# Antibody Fv variants against the Vibrio ferric uptake regulation protein

Target, the ferric uptake regulation protein from Vibrio: MDPTILEQIERICAERGVRLTPQRRRVFELICSNRRASSAYELLEQLKESEPQAKPPTVYRALDFLLEQGFIHRVESNNSFITCCSFNTQQHFFQLLICDKCGDVVELEDETLISLLANNAEKHGFKLTNNVIETHGECQACCSETK

Starting Fv, numbered sequentially along each chain: VH: QVQLQQSGPGLVKPSGTLSLTCAVSGALIDPEVWLSWVRQSPGRGLEWIGGIFIGWGPAYSPSLKSRVTMSVDQPKNQFSLHLTSVTAADTAVYYCARLPVRGQYWGQGTLVTVSS VL: DIQLTQSPSSLSVSVGDRVTITCRASQALDDDLAWYQQKPGKAPKLLLYAANLLQSGVPSRFSGSGSGTDFTLTISSLQPEDFATYYCQHYGDVQFFGGGTKVEIK

Folding the sequences together gives this model.
Amino acid sequence: MDPTILEQIERICAERGVRLTPQRRRVFELICSNRRASSAYELLEQLKESEPQAKPPTVYRALDFLLEQGFIHRVESNNSFITCCSFNTQQHFFQLLICDKCGDVVELEDETLISLLANNAEKHGFKLTNNVIETHGECQACCSETK
Amino acid sequence: QVQLQQSGPGLVKPSGTLSLTCAVSGALIDPEVWLSWVRQSPGRGLEWIGGIFIGWGPAYSPSLKSRVTMSVDQPKNQFSLHLTSVTAADTAVYYCARLPVRGQYWGQGTLVTVSS
Amino acid sequence: DIQLTQSPSSLSVSVGDRVTITCRASQALDDDLAWYQQKPGKAPKLLLYAANLLQSGVPSRFSGSGSGTDFTLTISSLQPEDFATYYCQHYGDVQFFGGGTKVEIK
């Protein structure tokens, strides 16, 4: 994990007037380290390595904060969590490429796709505030293994 | 749309067992949902009774722990509260709730009166 | 056990008034504090969480502040629909509620 990521979210929290508590920081560190989408169950088991008394609410409180701040994304199709590519804005339009074999996740911000979605929504009188597209398939590594 | 619908008797005799059920519609009860019971009385205000995650089991309020049991019936998409050895102090409006802070939903409330 | 003490227990105020309600914890919290609004015969409605984060759909006249043991809910300009009882809650591993603050019309 890049140490400057923690410094960056600490600065953002200070600018927003919210507090990055030790538990919130630790859960974020775990999500960053895992390199793939992490479930709340996986995060709790990892957190117990340093906090043996941690319980399900411990993790969910931290996740709710991190989601609201835009530091992580929820992968809705399997209720797991990944870090964001960017922390500069809280409103993002993302495409997620999810490998069904290994769980690897790629986050894309394609301006052409974002514009198309915005135009289609506008045609129907919708005002988009947030949009995440989950796309499932096999990553390059997993495709190579099935030869 | 997620909705929580409560059922159960509104009158319980002292020393009996209070039993309530909460039916969830619009979403399945799954391992990542914190299912809770909260009660409210004029003299005590809001009081959390306990909560349950499927697979991780229940956590109960320390003051009620010896008398409370919660369970989940996944096939029926319902969860239940049982409070034993009730007294007049247990007279309250009982709410079920789905309580992670985000995506929070509450039942309609059930007044349960403990009276002989 | 954590005790949450709300002050005042009731307020008599007018539409347009700035309302401030405090919640003091018996020990330091990790800012896992929520504020609820409740009207008679209804379930509580979440207003704020994480001390100062506004729940979706809640008007911006509601705000929260504080950390550690001292937390505040502020209504910047009271509206007719804001007459209700307000509760703070610590939503730790075990959850505790404050005693409530009833906001009434003067």

All structures and binding outcomes here come from prediction, and none has been measured.

## CDR-H3, CDR-H1 and the light-chain face

Once heavy-chain P100G and Q104E and light-chain L53I are adopted, the binder is predicted to bind more tightly. In CDR-H3, Q104 has no steady target contact, whereas E104 forms a salt bridge with target R61. P100 only grazes target D64, and G100 only grazes target Y60. In CDR-L2, I53 keeps the leucine's packing on target V18 and F65 and also reaches E68.

The pose shifts, so that heavy-chain E32 gives up its salt bridge with target R74 and joins heavy-chain F53 against target Y41. The new charge pair and a more flexible loop may both help, but their effects cannot be separated. This variant becomes the parent sequence.

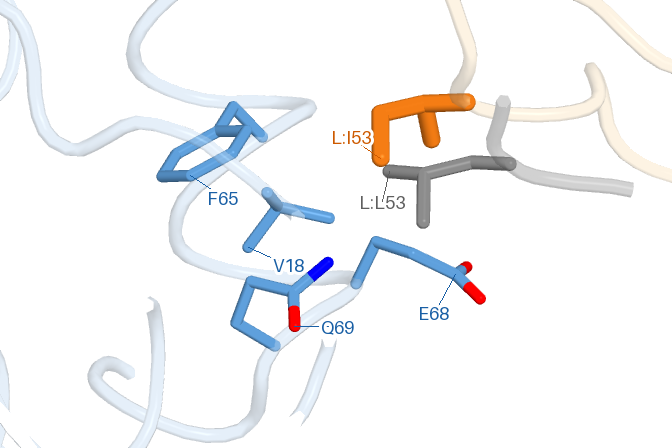
Light-chain L53I beside target V18, F65, E68 and Q69, with the old side chain gray, the new one orange and target residues blue. Dashes in these pictures mark polar contacts in a single prediction; the text goes by what most predictions agree on, which may be fewer bonds.

When heavy-chain E32N and W34F are put into CDR-H1, predicted affinity falls sharply. In the parent, E32 lies against target Y41 and makes a backbone hydrogen bond to Y60, while W34 covers target P56 and P57. The variant cannot be placed reliably. Proline rings stack well on broad aromatic surfaces, so the smaller phenylalanine may be costly, as may the shorter, neutral asparagine.

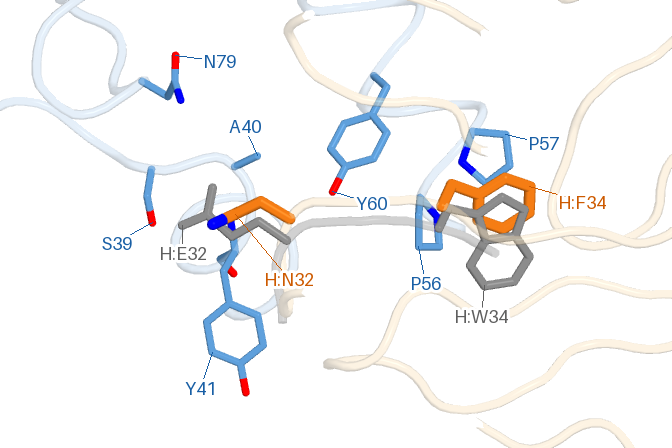
Heavy-chain E32N and W34F, laid onto the parent's pose, near target Y41, P56, P57 and Y60.

The light-chain Y49D variant is expected to be a much weaker binder than the parent sequence. This framework tyrosine rests on target R61, D64 and F65 and hydrogen-bonds to the D64 backbone. Aspartate gains a salt bridge with R61, but loses F65 and the hydrogen bond and sits close to the like charge of D64. Light-chain D31 and D32 also lose their bonds to target R24. Repulsion from D64 plausibly outweighs the new charge pair.

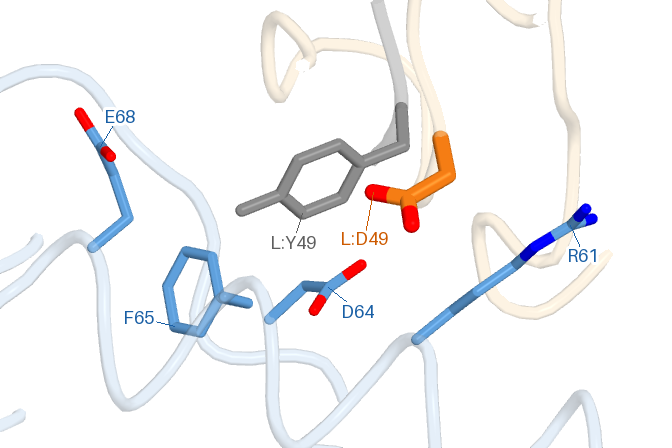
Light-chain Y49D with target R61, D64, F65 and E68.

Heavy-chain L99E makes predicted binding far weaker. L99, in CDR-H3, packs against target P57 and Y60, and its replacement leaves no dependable pose. Burying a carboxylate against these rings probably costs more than nearby target R61 can repay.

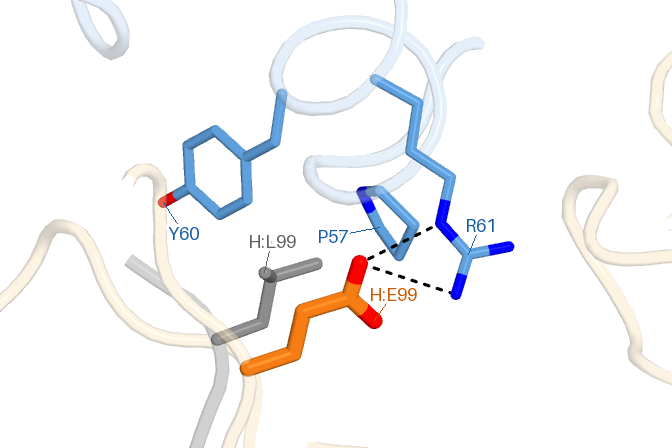
Heavy-chain L99E with target P57, Y60 and R61.

Against the parent sequence, the variant with heavy-chain P31T and light-chain Y49L loses heavily on predicted affinity. P31 only brushes target Y41, whereas Y49 has the broad contact with target R61, D64 and F65. No convincing complex emerges. Leucine cannot supply the tyrosine's hydrogen bond and threonine may alter the shape of CDR-H1, but neither is tested alone.

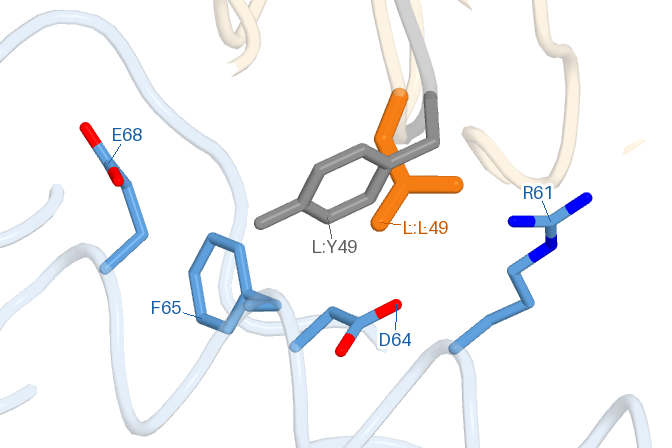
Light-chain Y49L with target R61, D64, F65 and E68.

## CDR-H2 and the light-chain loops

For heavy-chain F53W with light-chain A50F and G92L, the computed binding call is greatly weakened. F53 sits among target Y41, L44 and P56. A50 lies just within reach of target R24 and F65, and G92 of target K55 and T58. Every mutation adds bulk and the pose becomes uncertain, which suggests crowding at one or more of these sites.

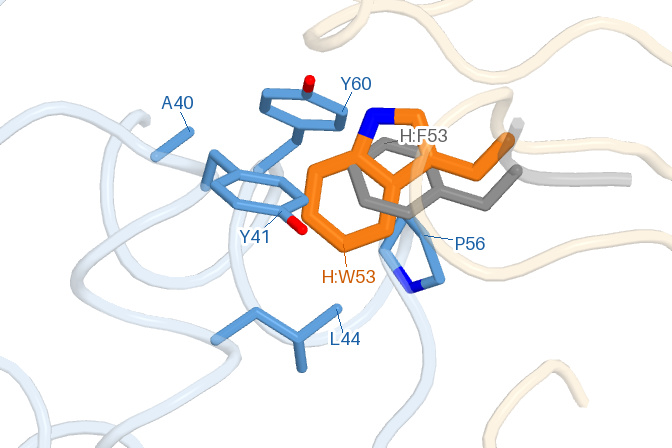
Heavy-chain F53W with target Y41, L44, P56 and Y60.

Once heavy-chain W56Q is adopted, the binder is predicted to bind much more loosely. This CDR-H2 tryptophan spreads across target L44, E45, K48 and P56 and hydrogen-bonds to E45. The glutamine variant has no reliable placement. Glutamine can form hydrogen bonds too, so the missing aromatic surface is the likelier cause.

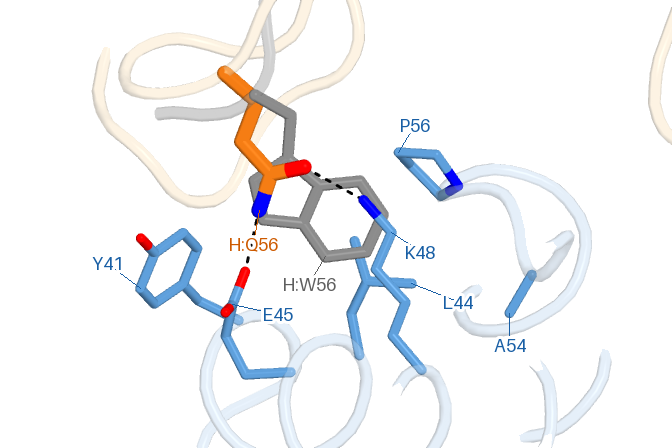
Heavy-chain W56Q with target L44, E45, K48 and P56.

With light-chain D31I in the binder, modelled affinity drops steeply. D31, in CDR-L1, forms a salt bridge with target R19 and a backbone hydrogen bond to target R24. The variant finds no settled pose. Isoleucine offers these arginines no countercharge, which suggests that this basic patch needs an acidic partner.

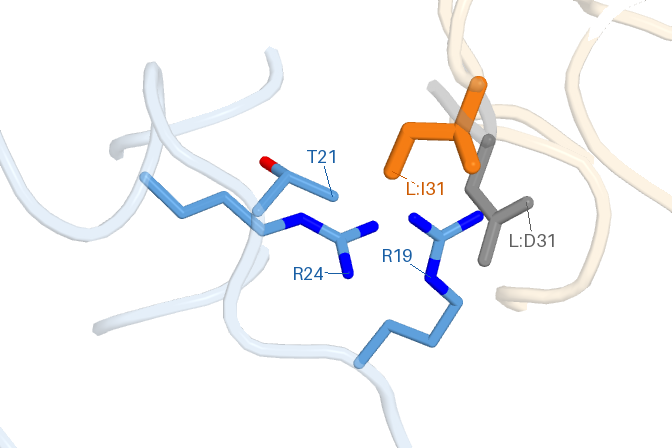
Light-chain D31I with target R19, T21 and R24.

## CDR-H3 and its neighbouring loops

The variant with heavy-chain E32L and E104L is predicted to be a far weaker binder than the parent sequence. Leucine might preserve some of E32's packing on target Y41, but it cannot reproduce E104's salt bridge with target R61. No trustworthy pose remains to show which acid is missed more.

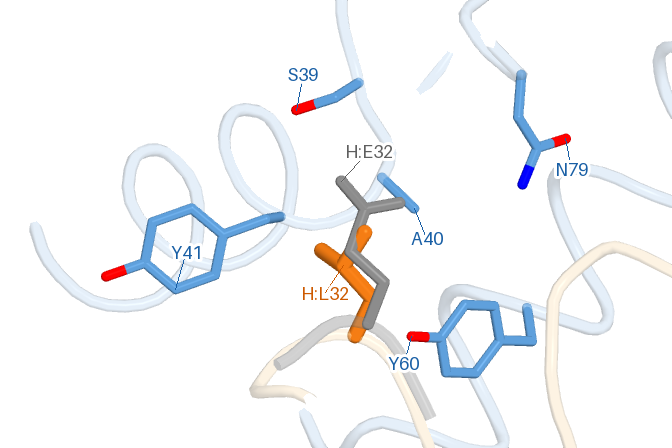
Heavy-chain E32L with target S39, Y41 and Y60.

Together, heavy-chain L99F and light-chain A50T make expected binding much weaker. Phenylalanine keeps position 99 nonpolar but demands more room against target P57 and Y60. Threonine adds a branch where alanine just reaches target R24 and F65. The complex is not confidently modelled, and either enlargement could be responsible.

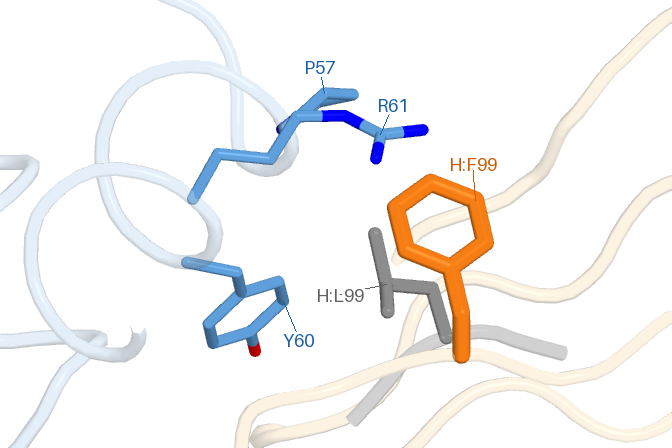
Heavy-chain L99F with target P57, Y60 and R61.

Against the parent sequence, heavy-chain R102Q with light-chain A50V loses by a wide margin on predicted affinity. R102 forms a salt bridge with target E76 and hydrogen-bonds to that residue's backbone and to N79, although it lies near the like charge of target R74. The variant gives no credible pose. Glutamine removes the charge, while valine again enlarges position 50, so the cause is unresolved.

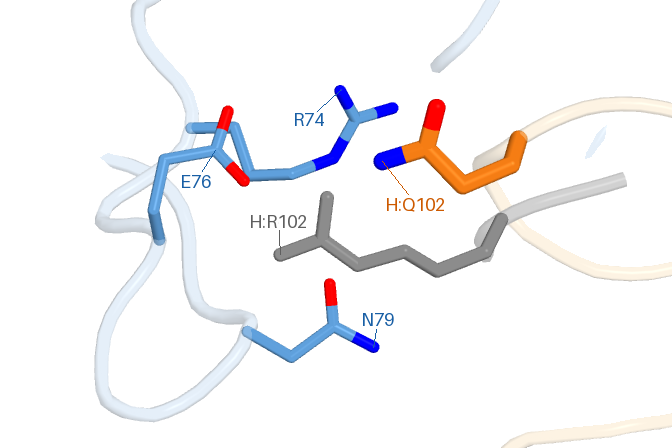
Heavy-chain R102Q with target R74, E76 and N79.

For heavy-chain R102Q with E104D, the computed call is also greatly weakened. Here a pose is obtained, in which Q102 merely skims target R74 and no longer engages E76 or N79. D104 keeps the salt bridge with target R61, but heavy-chain V101 leaves target N79 and W56 leaves target E45. Glutamine may fit poorly, or the shorter acid may pull the loop out of position.

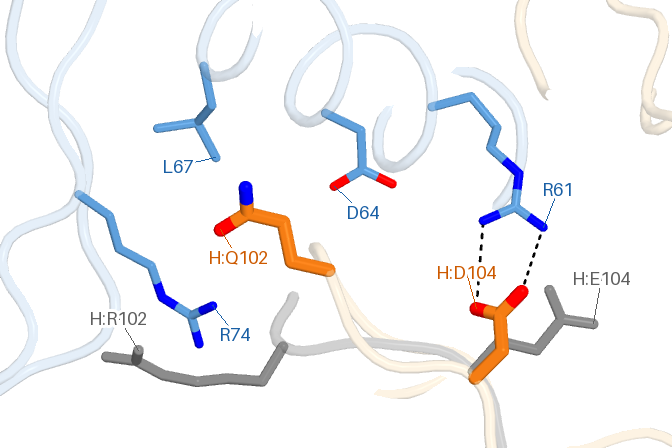
Heavy-chain R102Q and E104D near target R61, D64 and R74, with the parent laid onto the variant's pose.

## Around target Y41 and R24

Once heavy-chain P31K and light-chain A50G are adopted, the binder is predicted to bind more tightly. K31 packs on target Y41, which proline only brushed, and neighbouring heavy-chain E32 gains hydrogen bonds to target S39 and the Y41 backbone. G50 makes a backbone hydrogen bond to target R24, while light-chain D31 and D32 lose their bonds to that arginine.

Lysine's long aliphatic stem suits a tyrosine ring, and removing the alanine methyl may let R24 approach the backbone. The gain belongs to the pair, which is carried into the new parent sequence.

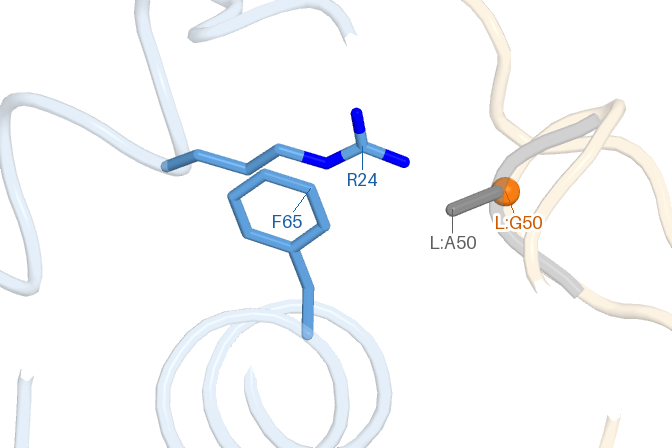
Light-chain A50G with target R24 and F65.

When heavy-chain F53Q is put into the binder, predicted affinity rises. Phenylalanine packs on target Y41, L44, P56 and Y60. Glutamine retains P56 and Y60 and adds a hydrogen bond to Y60, although heavy-chain W56 loses its hydrogen bond to target E45. A slimmer polar side chain appears to suit this site better than a ring, consistent with the earlier variant containing F53W. This variant becomes the parent sequence.

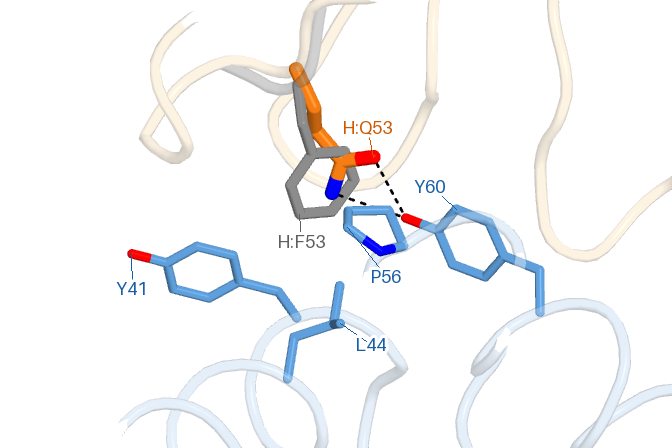
Heavy-chain F53Q with target Y41, L44, P56 and Y60.

## Around target P56, P57 and Y60

The variant with heavy-chain L99I and light-chain G50A is expected to be a weaker binder than the parent sequence. L99 packs on target P57, Y60 and R61, whereas I99 makes only glancing contact with the last two. Restoring alanine removes the backbone hydrogen bond from position 50 to target R24, and heavy-chain Q53 no longer packs on target Y60. Either isoleucine's different branching or the returned methyl could explain the decline.

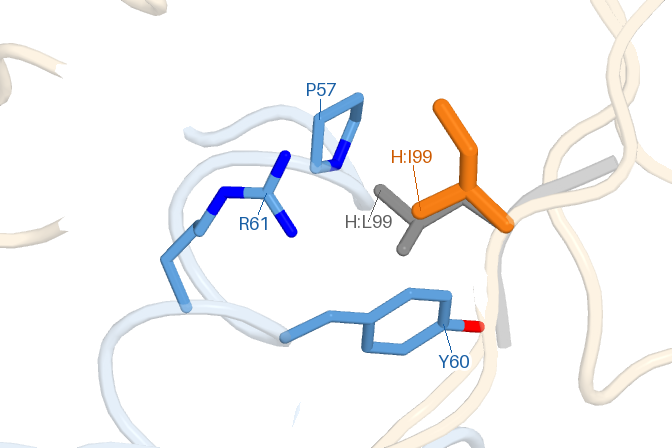
Heavy-chain L99I with target P57, Y60 and R61.

Heavy-chain G55P and W56F with light-chain Y49G leave predicted binding about the same. P55 trades glycine's backbone hydrogen bond to target K48 for packing on target Y41. F56 keeps K48 and gains Y41, but leaves target L44 and P56. G49 gives up nearly all of the tyrosine's contacts, while light-chain D31 gains a salt bridge with target R24.

Retaining a ring at position 56 may explain the contrast with W56Q. The tie also shows that Y49 is dispensable in this combination, perhaps because glycine brings no charge near target D64 and new contacts compensate. The parent sequence is retained.

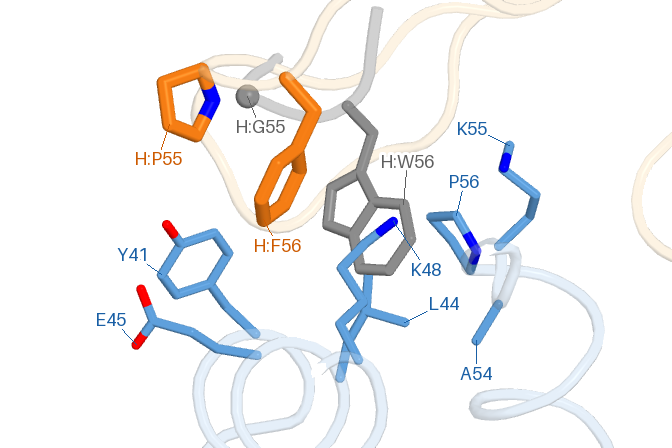
Heavy-chain W56F and G55P with target Y41, L44, K48 and P56.

Against the parent sequence, heavy-chain L99I with R102G roughly ties on predicted affinity. I99 again sits loosely by target Y60 and R61. G102 loses the arginine's contacts with target R74, E76 and N79, but escapes the like charge of R74 and makes a backbone hydrogen bond to target D64.

Arginine is therefore not essential here, and lost charge alone is unlikely to explain the R102Q variants. The result also points toward G50A as the cause of the earlier decline with L99I, unless R102G is compensating. The parent sequence is unchanged.

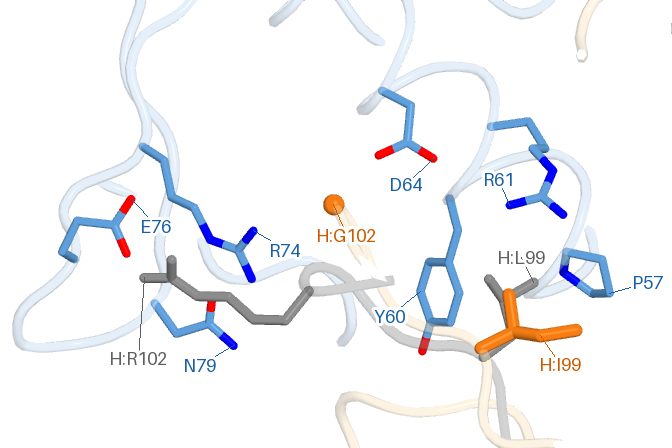
Heavy-chain R102G and L99I with target P57, Y60, D64, R74 and E76.

## The interface as a whole

The best design carries heavy-chain P31K, F53Q, P100G and Q104E and light-chain A50G and L53I. It is predicted to bind far better than the starting Fv, with a confidently modelled interface.

Its sequence: VH: QVQLQQSGPGLVKPSGTLSLTCAVSGALIDKEVWLSWVRQSPGRGLEWIGGIQIGWGPAYSPSLKSRVTMSVDQPKNQFSLHLTSVTAADTAVYYCARLGVRGEYWGQGTLVTVSS VL: DIQLTQSPSSLSVSVGDRVTITCRASQALDDDLAWYQQKPGKAPKLLLYGANILQSGVPSRFSGSGSGTDFTLTISSLQPEDFATYYCQHYGDVQFFGGGTKVEIK

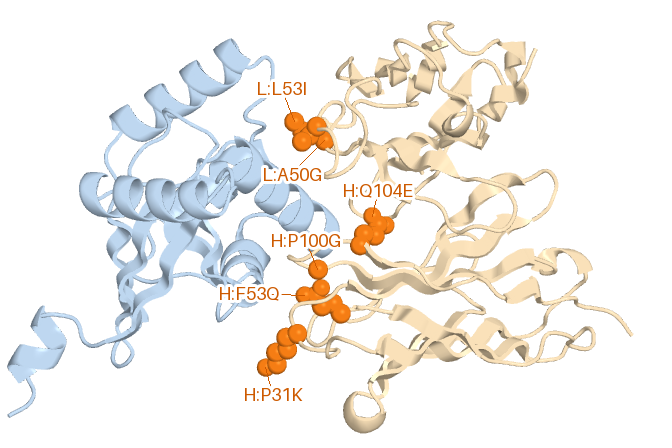
The final complex, with the target pale blue, the binder pale orange and side chains that differ from the start as orange spheres.

The predictions favor nonpolar cover for the target surface running from L44 and K48 across P56 and P57 to Y60. This comes from an aromatic residue at heavy-chain 56, tryptophan at 34 and a leucine-sized aliphatic residue at 99. Beside it, they favor glutamine at heavy-chain 53 to hydrogen-bond with target Y60. Heavy-chain K31 and E32 engage target Y41, and light-chain I53 covers target V18 and F65.

The target's arginines are best met by well-placed acids, with light-chain D31 facing R19 and heavy-chain E104 facing R61, and by glycine at light-chain 50 beside R24. Support for D31, L99, W56 and Q53 comes from single mutations, while the other preferences rest on combinations. Light-chain Y49 and heavy-chain R102 make extensive contacts, yet each can give way to glycine in a suitable combination.

The predictions disfavor an acid at light-chain 49 next to target D64 or at heavy-chain 99, glutamine in place of the ring at heavy-chain 56, and a hydrophobic replacement for light-chain D31. Less directly, they argue against added bulk at light-chain 50 and glutamine at heavy-chain 102.